# Nanobody mutations against a lipocalin-like protein

The target is a lipocalin-like domain-containing protein from Pseudomonadota.

Target sequence: MVSSPWVGRWQGPEGTYLEITGGPGTYSVTVQNLDGPRSFNAKAGTDTLVFERDGVLETIHAGSGPETGMKWLADKRDCLIVKTGEGYCRD

Starting nanobody, numbered sequentially: QVQLVESGGGLVQAGGSLRLSCAASGSISDLIYVGWYRQAPGKQREVVATSMSGSPANYADSVKGRFTISRDNDKNTVDLQMNNLKPEDTADYYCRAFVLLPSGDFEDYWGQGTQVTVSS

Predicted starting complex, target first:
Amino acid sequence: MVSSPWVGRWQGPEGTYLEITGGPGTYSVTVQNLDGPRSFNAKAGTDTLVFERDGVLETIHAGSGPETGMKWLADKRDCLIVKTGEGYCRD
Amino acid sequence: QVQLVESGGGLVQAGGSLRLSCAASGSISDLIYVGWYRQAPGKQREVVATSMSGSPANYADSVKGRFTISRDNDKNTVDLQMNNLKPEDTADYYCRAFVLLPSGDFEDYWGQGTQVTVSS
């Protein structure tokens, strides 16, 4: 499964982060933002993780900093992206 | 190939109940996230209820306490029990299933819809 290398912490701007634990196949995703850390059960496919946040199906895929749409991450290359404006990087 | 077929819609008097059913056919490894949505004439489609594996169900505020989503992963079915129906619940109701295929890919499917009419 593609998400085993994703285990660990990924940094967003202003102290935000995404942390992935567990596996294979079923993961825990913790998202730290202004509302404090929130954890979700996640399922892995070939190249994505999916979880439900507030009734909405969210997907996580790998991409570059520019693909996040976030200027603070524009120089990064190794990122996980939930959606435009919500990304987390390791480099 | 996966298909979703809804059933159970119809005409019911206010205060009554209906049970909608959605059956998924085809080769599916897991029903990951399922939901019922509705669209009244002239309005945008809105979420009614959702269920993600391993998580509590979520409901729109307008239906909390009256509607219950349930799923049977062995039969690949998703039901919506609708109680104490109101004229405002009149809409086309759509089943959605986000599934894990045997290939390891996720796919998102929608049913054709079933009409619910609640008379006053």
């Amino acid at each position: 499964m593609v998400s085993s290398p994703w285990v660990g912490r990924w940094q967003g701007p202003e102290g935000t982060y995404l942390e992935i634990t567990g596996g294979p196949g079923t993961y825990s995703v913790t998202v730290q933002n202004l509302d404090g850390p929130r954890s979700f059960n996640a399922k892995a496919g070939t190249d994505t993780l999916v979880f439900e946040r507030d009734g909405v199906l969210e997907t996580i895929h790998a991409g570059s900093g520019p693909e996040t749409g976030m200027k603070w991450l524009a120089d990064k290359r190794d990122c996980l992206i939930v959606k435009t404006g919500e990304g987390y990087c390791r480099d | 190939q996966v298909q979703l077929v809804e059933s159970g819609g119809g005409l019911v008097q206010a205060g009554g109940s209906l049970r909608l059913s959605c059956a998924a056919s085809g080769s599916i490894s897991d029903l990951i996230y399922v939901g019922w949505y509705r669209q009244a004439p002239g309005k945008q489609r809105e979420v009614v209820a959702t269920s993600m594996s391993g998580s509590p169900a979520n409901y729109a505020d307008s239906v909390k306490g009256r509607f219950t989503i349930s799923r049977d992963n062995d039969k690949n079915t998703v039901d919506l029990q609708m109680n104490n129906l109101k004229p405002e619940d009149t809409a086309d109701y759509y089943c959605r299933a986000f599934v894990l295929l045997p290939s390891g890919d996720f796919e998102d499917y929608w049913g054709q819809g079933t009409q619910v009419t609640v008379s006053s």

However plausible they look, all structures and binding effects here were computed rather than measured.

## Design 1: Ile32Asp/Phe106Tyr

The binder bearing Ile32Asp/Phe106Tyr was predicted to stick far worse than the starting reference, and could not be placed reliably. In CDR1, Ile32 had rested against target Lys43, while Phe106 in CDR3 had covered target Lys43, Ala44, Gly45 and Val50. Both mutations added polarity to largely nonpolar contacts, so either could have been responsible.

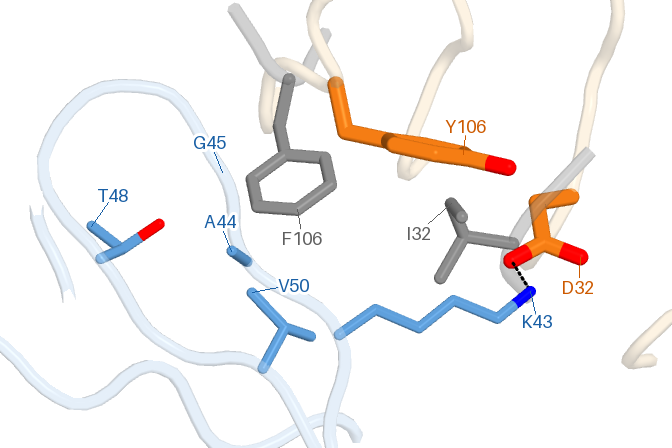
Ile32Asp/Phe106Tyr near target Lys43, Ala44, Gly45 and Val50, with old side chains gray, new ones orange and target residues blue. The close-ups each come from a single predicted structure, whose polar contacts are dashed; the text counts only contacts that most of the models share.

## Design 2: Ile32Phe/Val34Ala

Predicted affinity fell sharply with Ile32Phe/Val34Ala, and no dependable complex emerged. A ring may have been too bulky for Ile32's place beside target Lys43. Val34 had no lasting target contact, but shrinking it could have loosened the nanobody's core.

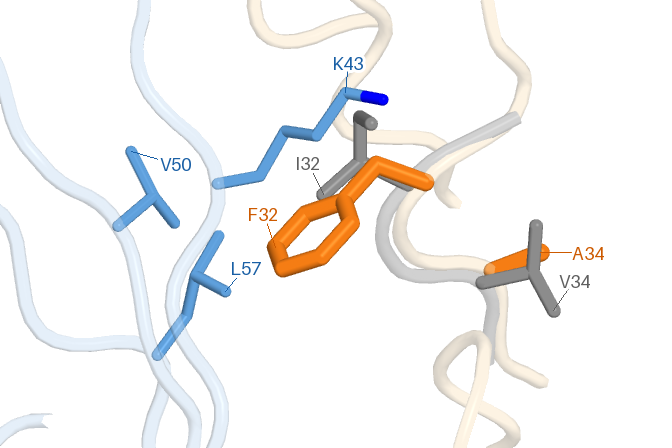
Ile32Phe/Val34Ala with target Lys43, Val50 and Leu57.

## Design 3: Ile32Val/Met52Phe

Against the target, the Ile32Val/Met52Phe variant was predicted to outperform the reference, and replaced it. Val32 still touched target Lys43. In CDR2, Met52 had contacted target Val50, Phe51 and Glu52; the new phenylalanine kept these and reached Asn41, Ala42, Lys43 and Leu57. Binder Ser55 also gained a hydrogen bond to target Asn41. A flat ring probably suited these strands, although the two mutations were not tested separately.

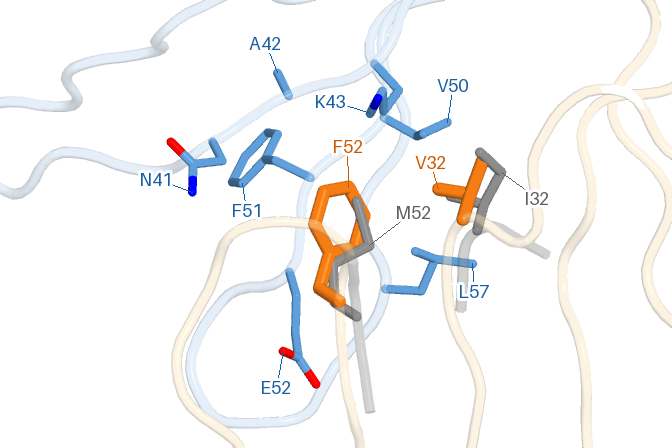
Ile32Val/Met52Phe against target Asn41 to Lys43, Val50 to Glu52, and Leu57.

## Design 4: Val32Glu/Phe52Lys

In this binder, Val32Glu/Phe52Lys was predicted to reduce binding severely, leaving the pose uncertain. Charges replaced both the valine beside target Lys43 and the ring spanning the strands. Glutamate can pair with lysine, but that presumably could not repay the cost of burying charged groups.

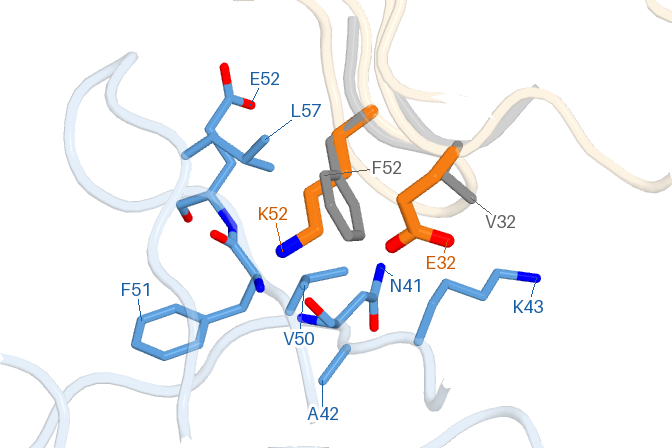
Val32Glu/Phe52Lys laid onto the earlier pose, near target Lys43, Val50, Glu52 and Leu57.

## Design 5: Phe52Asn/Arg96Leu

The binder bearing Phe52Asn/Arg96Leu was expected to hold on far more weakly than the reference, and found no convincing position. Small, polar asparagine probably could not replace the ring's broad contact. Arg96 in CDR3 had only grazed target Leu57, though losing it might have affected the loop.

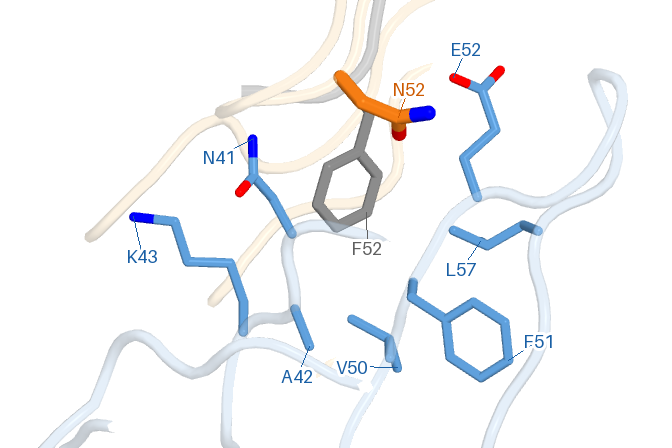
Phe52Asn laid onto the earlier pose, near target Asn41, Lys43, Val50 and Glu52.

## Design 6: Asn58Lys/Phe106Lys

Computed affinity dropped steeply for Asn58Lys/Phe106Lys, with no trustworthy binding mode. Asn58 in CDR2 had hydrogen-bonded to target Glu52 and touched Gly55. The lysine replacing Phe106 plausibly cost more, since it put a positive charge on a nonpolar patch beside target Lys43.

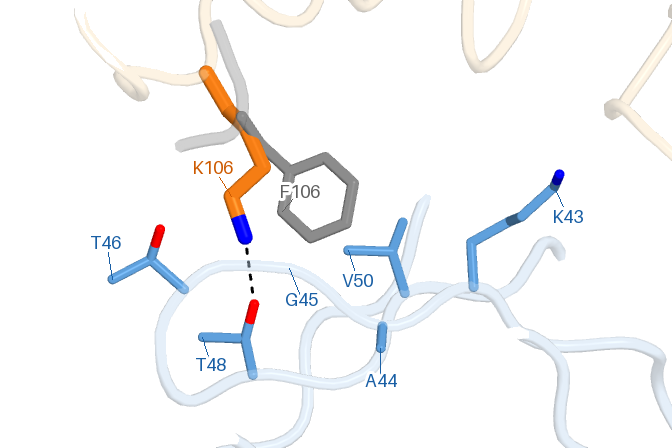
Phe106Lys near target Lys43 to Thr46 and Val50.

## Design 7: Thr50His/Phe106Tyr

Against the target, the Thr50His/Phe106Tyr variant was modelled as far worse than the reference and could not be positioned with confidence. Histidine may have been too large to reproduce the hydrogen bond from Thr50, in CDR2, to target Glu52. Tyr106 had now appeared in two heavy losses, casting suspicion on its hydroxyl without isolating it.

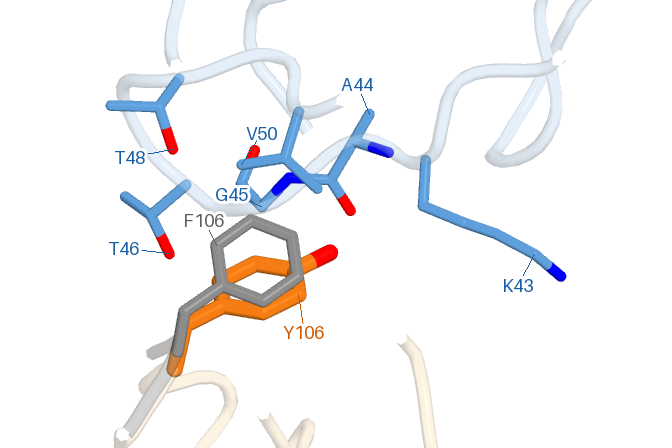
Phe106Tyr laid onto the earlier pose, near target Lys43 to Thr46 and Val50.

## Design 8: Ser53Pro/Asp105Tyr

In this binder, Ser53Pro/Asp105Tyr was predicted to boost binding, and both mutations joined the reference. In CDR3, Asp105 had only brushed target Thr46, whereas tyrosine lay against Thr46 and Asp47. The swap added contact surface and may have relieved repulsion from that target aspartate.

Ser53 had skimmed target Asn41 and Lys43, and proline skimmed only Asn41, but it may have stiffened CDR2. The gain came despite binder Phe52 losing contact with target Leu57.

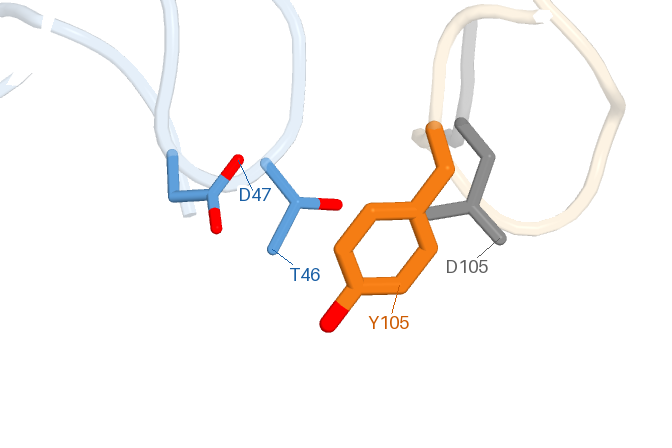
Asp105Tyr beside target Thr46 and Asp47.

## Design 9: Asp30Glu/Phe98Val

The binder bearing Asp30Glu/Phe98Val was predicted to stick better than the reference and took its place. Glu30 in CDR1 preserved the aspartate's salt bridge to target Lys43. In CDR3, Phe98 had touched target Val50 and Leu57, while valine reached only Leu57.

Binder Phe52 regained target Leu57, and the backbone of binder Ser103 formed a hydrogen bond to target Thr46. The smaller valine may have let its neighbours settle, or the longer glutamate may have reached the lysine more comfortably.

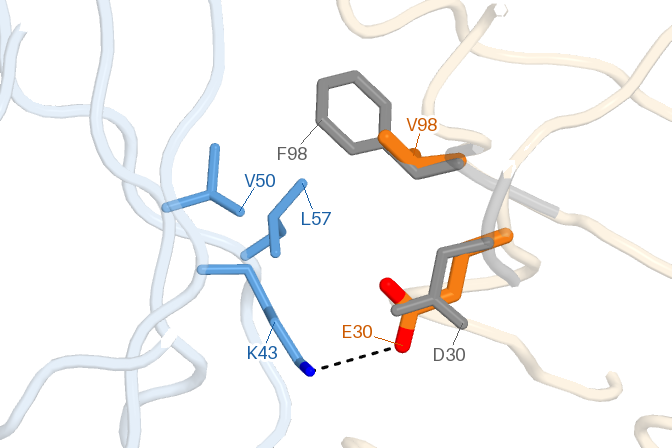
Asp30Glu/Phe98Val with target Lys43, Val50 and Leu57.

## Design 10: Phe52Trp/Val98Tyr

Predicted affinity plunged with Phe52Trp/Val98Tyr, and the complex became uncertain. Both original side chains had touched target Leu57, so enlarging them together may have crowded that area. Phenylalanine had been accommodated at position 98 earlier, making a ring there an incomplete explanation.

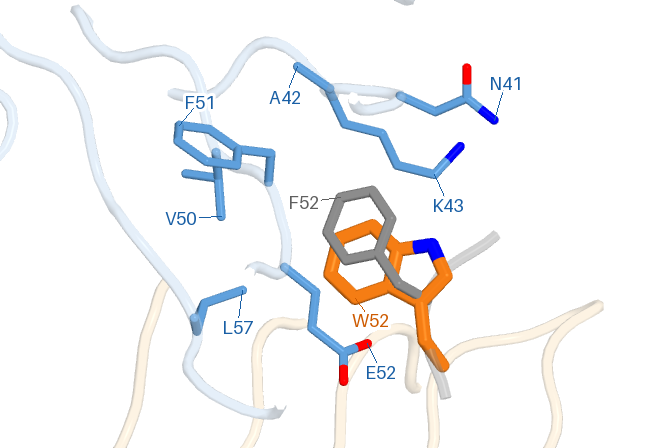
Phe52Trp near target Asn41, Lys43, Val50, Glu52 and Leu57.

## Design 11: Tyr33Phe/Asn58His

Against the target, the Tyr33Phe/Asn58His variant was predicted to perform on par with the reference, which stayed. In CDR1, Phe33 kept the ring contacts with target Glu52, Gly55 and Leu57, but lost Val56 and the hydrogen bond to Gly55's backbone. His58 gave up the bond to target Glu52 and lay against Asp54 and Gly55. Neither hydrogen bond appeared essential.

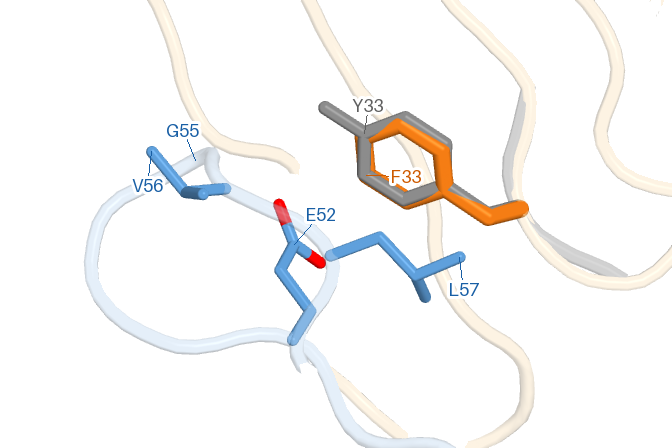
Tyr33Phe beside target Glu52, Gly55, Val56 and Leu57.

## Design 12: Asn58His/Val99Ile

In this binder, Asn58His/Val99Ile left predicted binding essentially unaltered and was not adopted. His58 again traded the bond to target Glu52 for contact with Asp54, and binder Tyr33 lost target Val56. Neither side chain at CDR3 position 99 touched the target consistently.

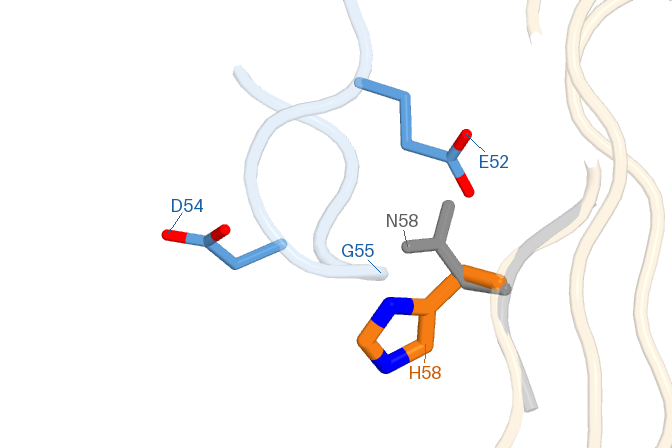
Asn58His with target Glu52, Asp54 and Gly55.

## Design 13: Asn58His/Ser103Thr

The binder bearing Asn58His/Ser103Thr was expected to stick about as well as the reference, which was retained. His58 sat against target Asp54 and Gly55 as before. Thr103 kept the hydrogen bond to target Thr46, probably because it came from the binder's backbone and did not involve the side chain.

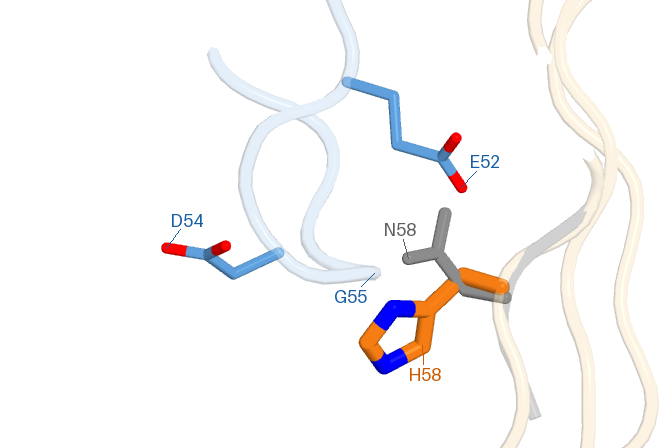
Asn58His beside target Glu52, Asp54 and Gly55.

## Design 14: Phe52Tyr/Gly54Asn

Computed affinity went far down for Phe52Tyr/Gly54Asn, and no credible pose remained. Tyrosine added a hydroxyl to a closely surrounded ring, perhaps without room or a bonding partner. Binder Gly54 had hydrogen-bonded through its backbone to target Asn41, and a side chain there might have disturbed the CDR2 turn.

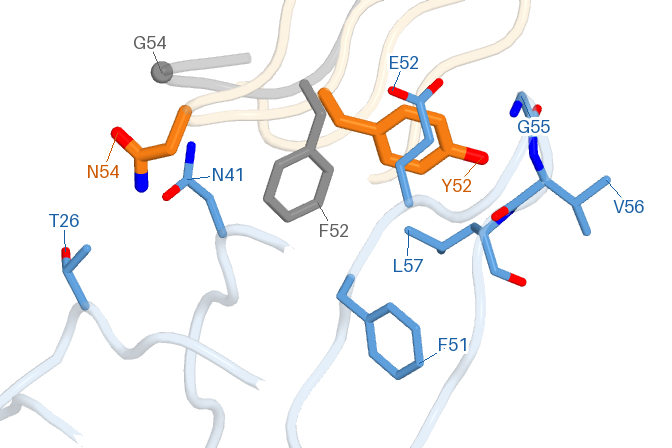
Phe52Tyr/Gly54Asn laid onto the earlier pose, near target Asn41, Phe51, Glu52 and Leu57.

## Design 15: Asn58His/Glu107Gly

Against the target, the Asn58His/Glu107Gly variant was predicted to match the reference, so it was set aside. His58 again touched target Asp54 and Gly55, and CDR3 position 107 made no stable contact before or after. Binder Tyr105 regained target Asp47, while binder Tyr33 lost target Val56 and binder Ser103 lost its bond to target Thr46. These shifts apparently balanced or mattered little.

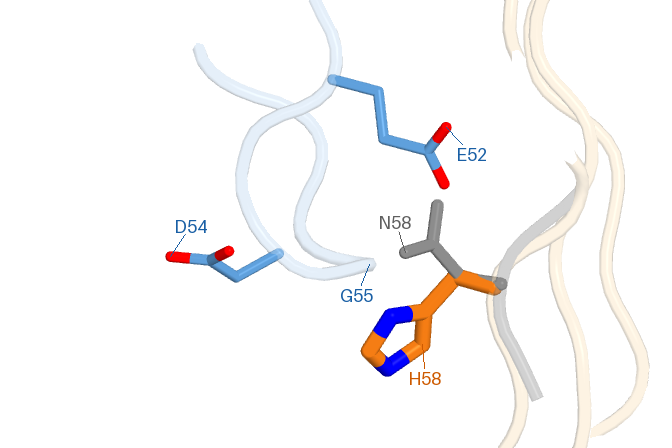
Asn58His near target Glu52, Asp54 and Gly55.

## Design 16: Glu30Gln/Tyr33Ile

In this binder, Glu30Gln/Tyr33Ile was predicted to weaken binding greatly, and the model could not settle on a complex. Glutamine removed the charge that paired with target Lys43. Isoleucine removed the ring lying across target Glu52, Gly55, Val56 and Leu57. Since Phe33 had been tolerated, the ring probably mattered more than its hydroxyl, though the lost salt bridge could also explain the result.

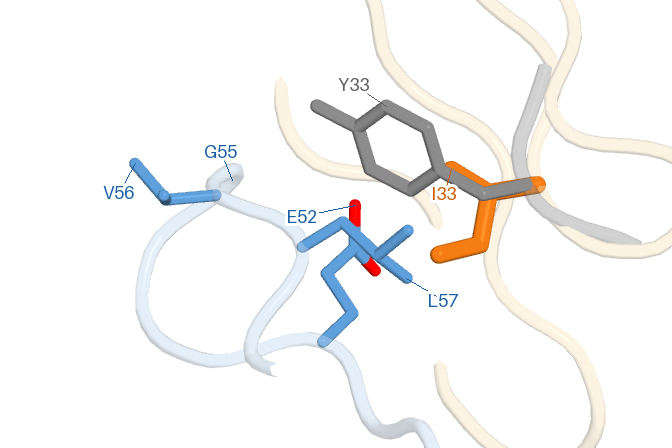
Tyr33Ile laid onto the earlier pose, near target Glu52, Gly55, Val56 and Leu57.

## Design 17: Phe52Leu/Leu100Ile

The binder bearing Phe52Leu/Leu100Ile was predicted to stick far worse than the reference. Leu52 kept only target Phe51 from the ring's broad footprint. In CDR3, Leu100 had grazed target Ala44 and Gly45, whereas isoleucine met Lys43. Binder Tyr33 lost its packing against target Gly55 and Val56, and binder Pro53 lost a contact the reference made with target Lys43. Being hydrophobic was apparently not enough at position 52.

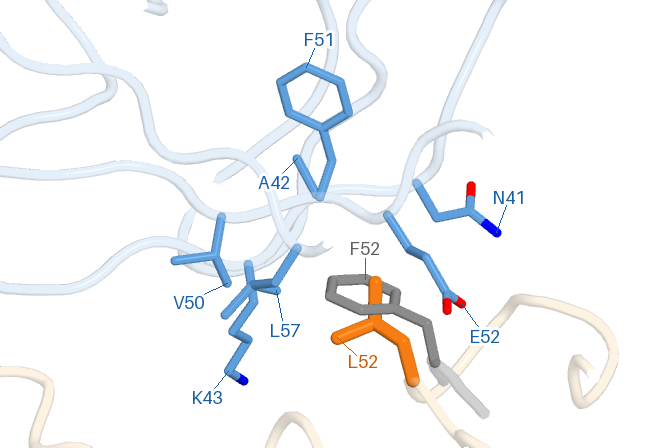
Phe52Leu with target Asn41, Lys43, Val50, Phe51 and Leu57.

## Design 18: Pro53Ser/Tyr105Leu

Predicted affinity declined with Pro53Ser/Tyr105Leu, so the reference stood. Pro53 had leaned on target Lys43 and Tyr105 on target Thr46, but their replacements made only glancing contacts. Binder Tyr33 also lost its packing against target Gly55 and Val56. This supported keeping the proline and tyrosine without showing which mattered more.

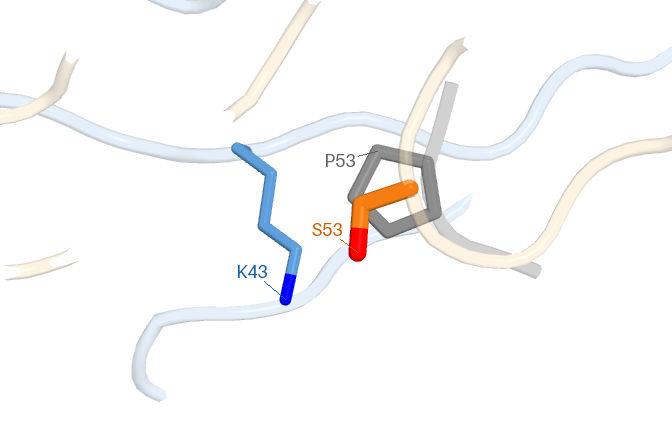
Pro53Ser beside target Lys43.

## Design 19: Val32Ile/Gly104His

Against the target, the Val32Ile/Gly104His variant was predicted to perform about as well as the reference and was not kept. Ile32 touched target Lys43 as valine had, hinting that Met52Phe drove the gain in design 3. His104 preserved the glycine's hydrogen bonds from the CDR3 backbone to target Thr46, suggesting room for a side chain there.

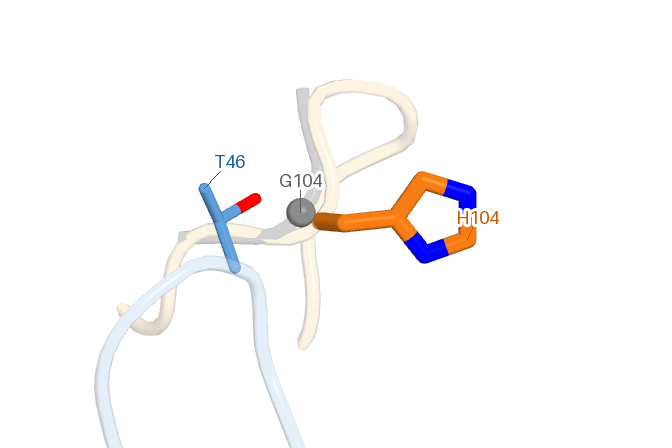
Gly104His beside target Thr46.

## The resulting nanobody

Design 9 was the best overall, carrying Asp30Glu/Ile32Val/Met52Phe/Ser53Pro/Phe98Val/Asp105Tyr. It was predicted to bind far better than the starting nanobody, with a confidently modelled interface.

Final sequence: QVQLVESGGGLVQAGGSLRLSCAASGSISELVYVGWYRQAPGKQREVVATSFPGSPANYADSVKGRFTISRDNDKNTVDLQMNNLKPEDTADYYCRAVVLLPSGYFEDYWGQGTQVTVSS

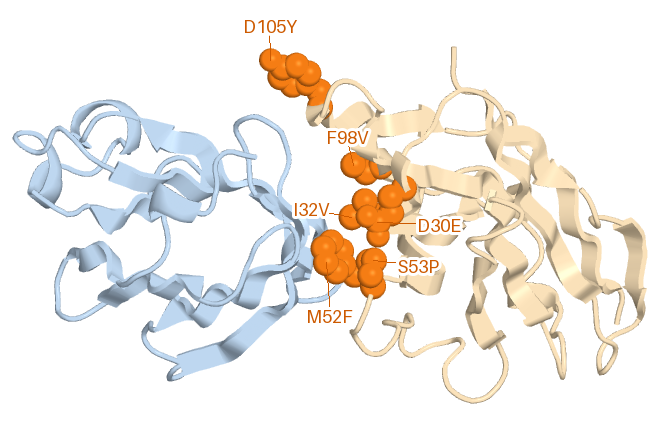
The final complex, with the target pale blue, the binder pale orange and side chains that differ from the start shown as orange spheres.

## What this target wants from a binder

The predictions favored phenylalanine at binder positions 52 and 106, covering the target strands around Lys43 and Val50. They also favored an aromatic ring at 33, over target Gly55 and Leu57. Target Lys43 was best served by an acidic residue at 30 and valine or isoleucine at 32. Proline at 53 and tyrosine at 105 did well together, and valine sufficed at 98.

The best model also kept hydrogen bonds from binder Thr50 to target Glu52, from binder Gly54 and Ser55 to target Asn41, and from the CDR3 backbone to target Thr46. Binder positions 58, 99, 103, 104 and 107 accepted some substitutions with little predicted effect.

The predictions disfavored charge or a ring at 32, lysine or tyrosine at 106, and every tested replacement for Phe52, including the other aromatics. Because mutations always came in pairs, these warnings are firmest where poor outcomes recurred, above all at binder position 52.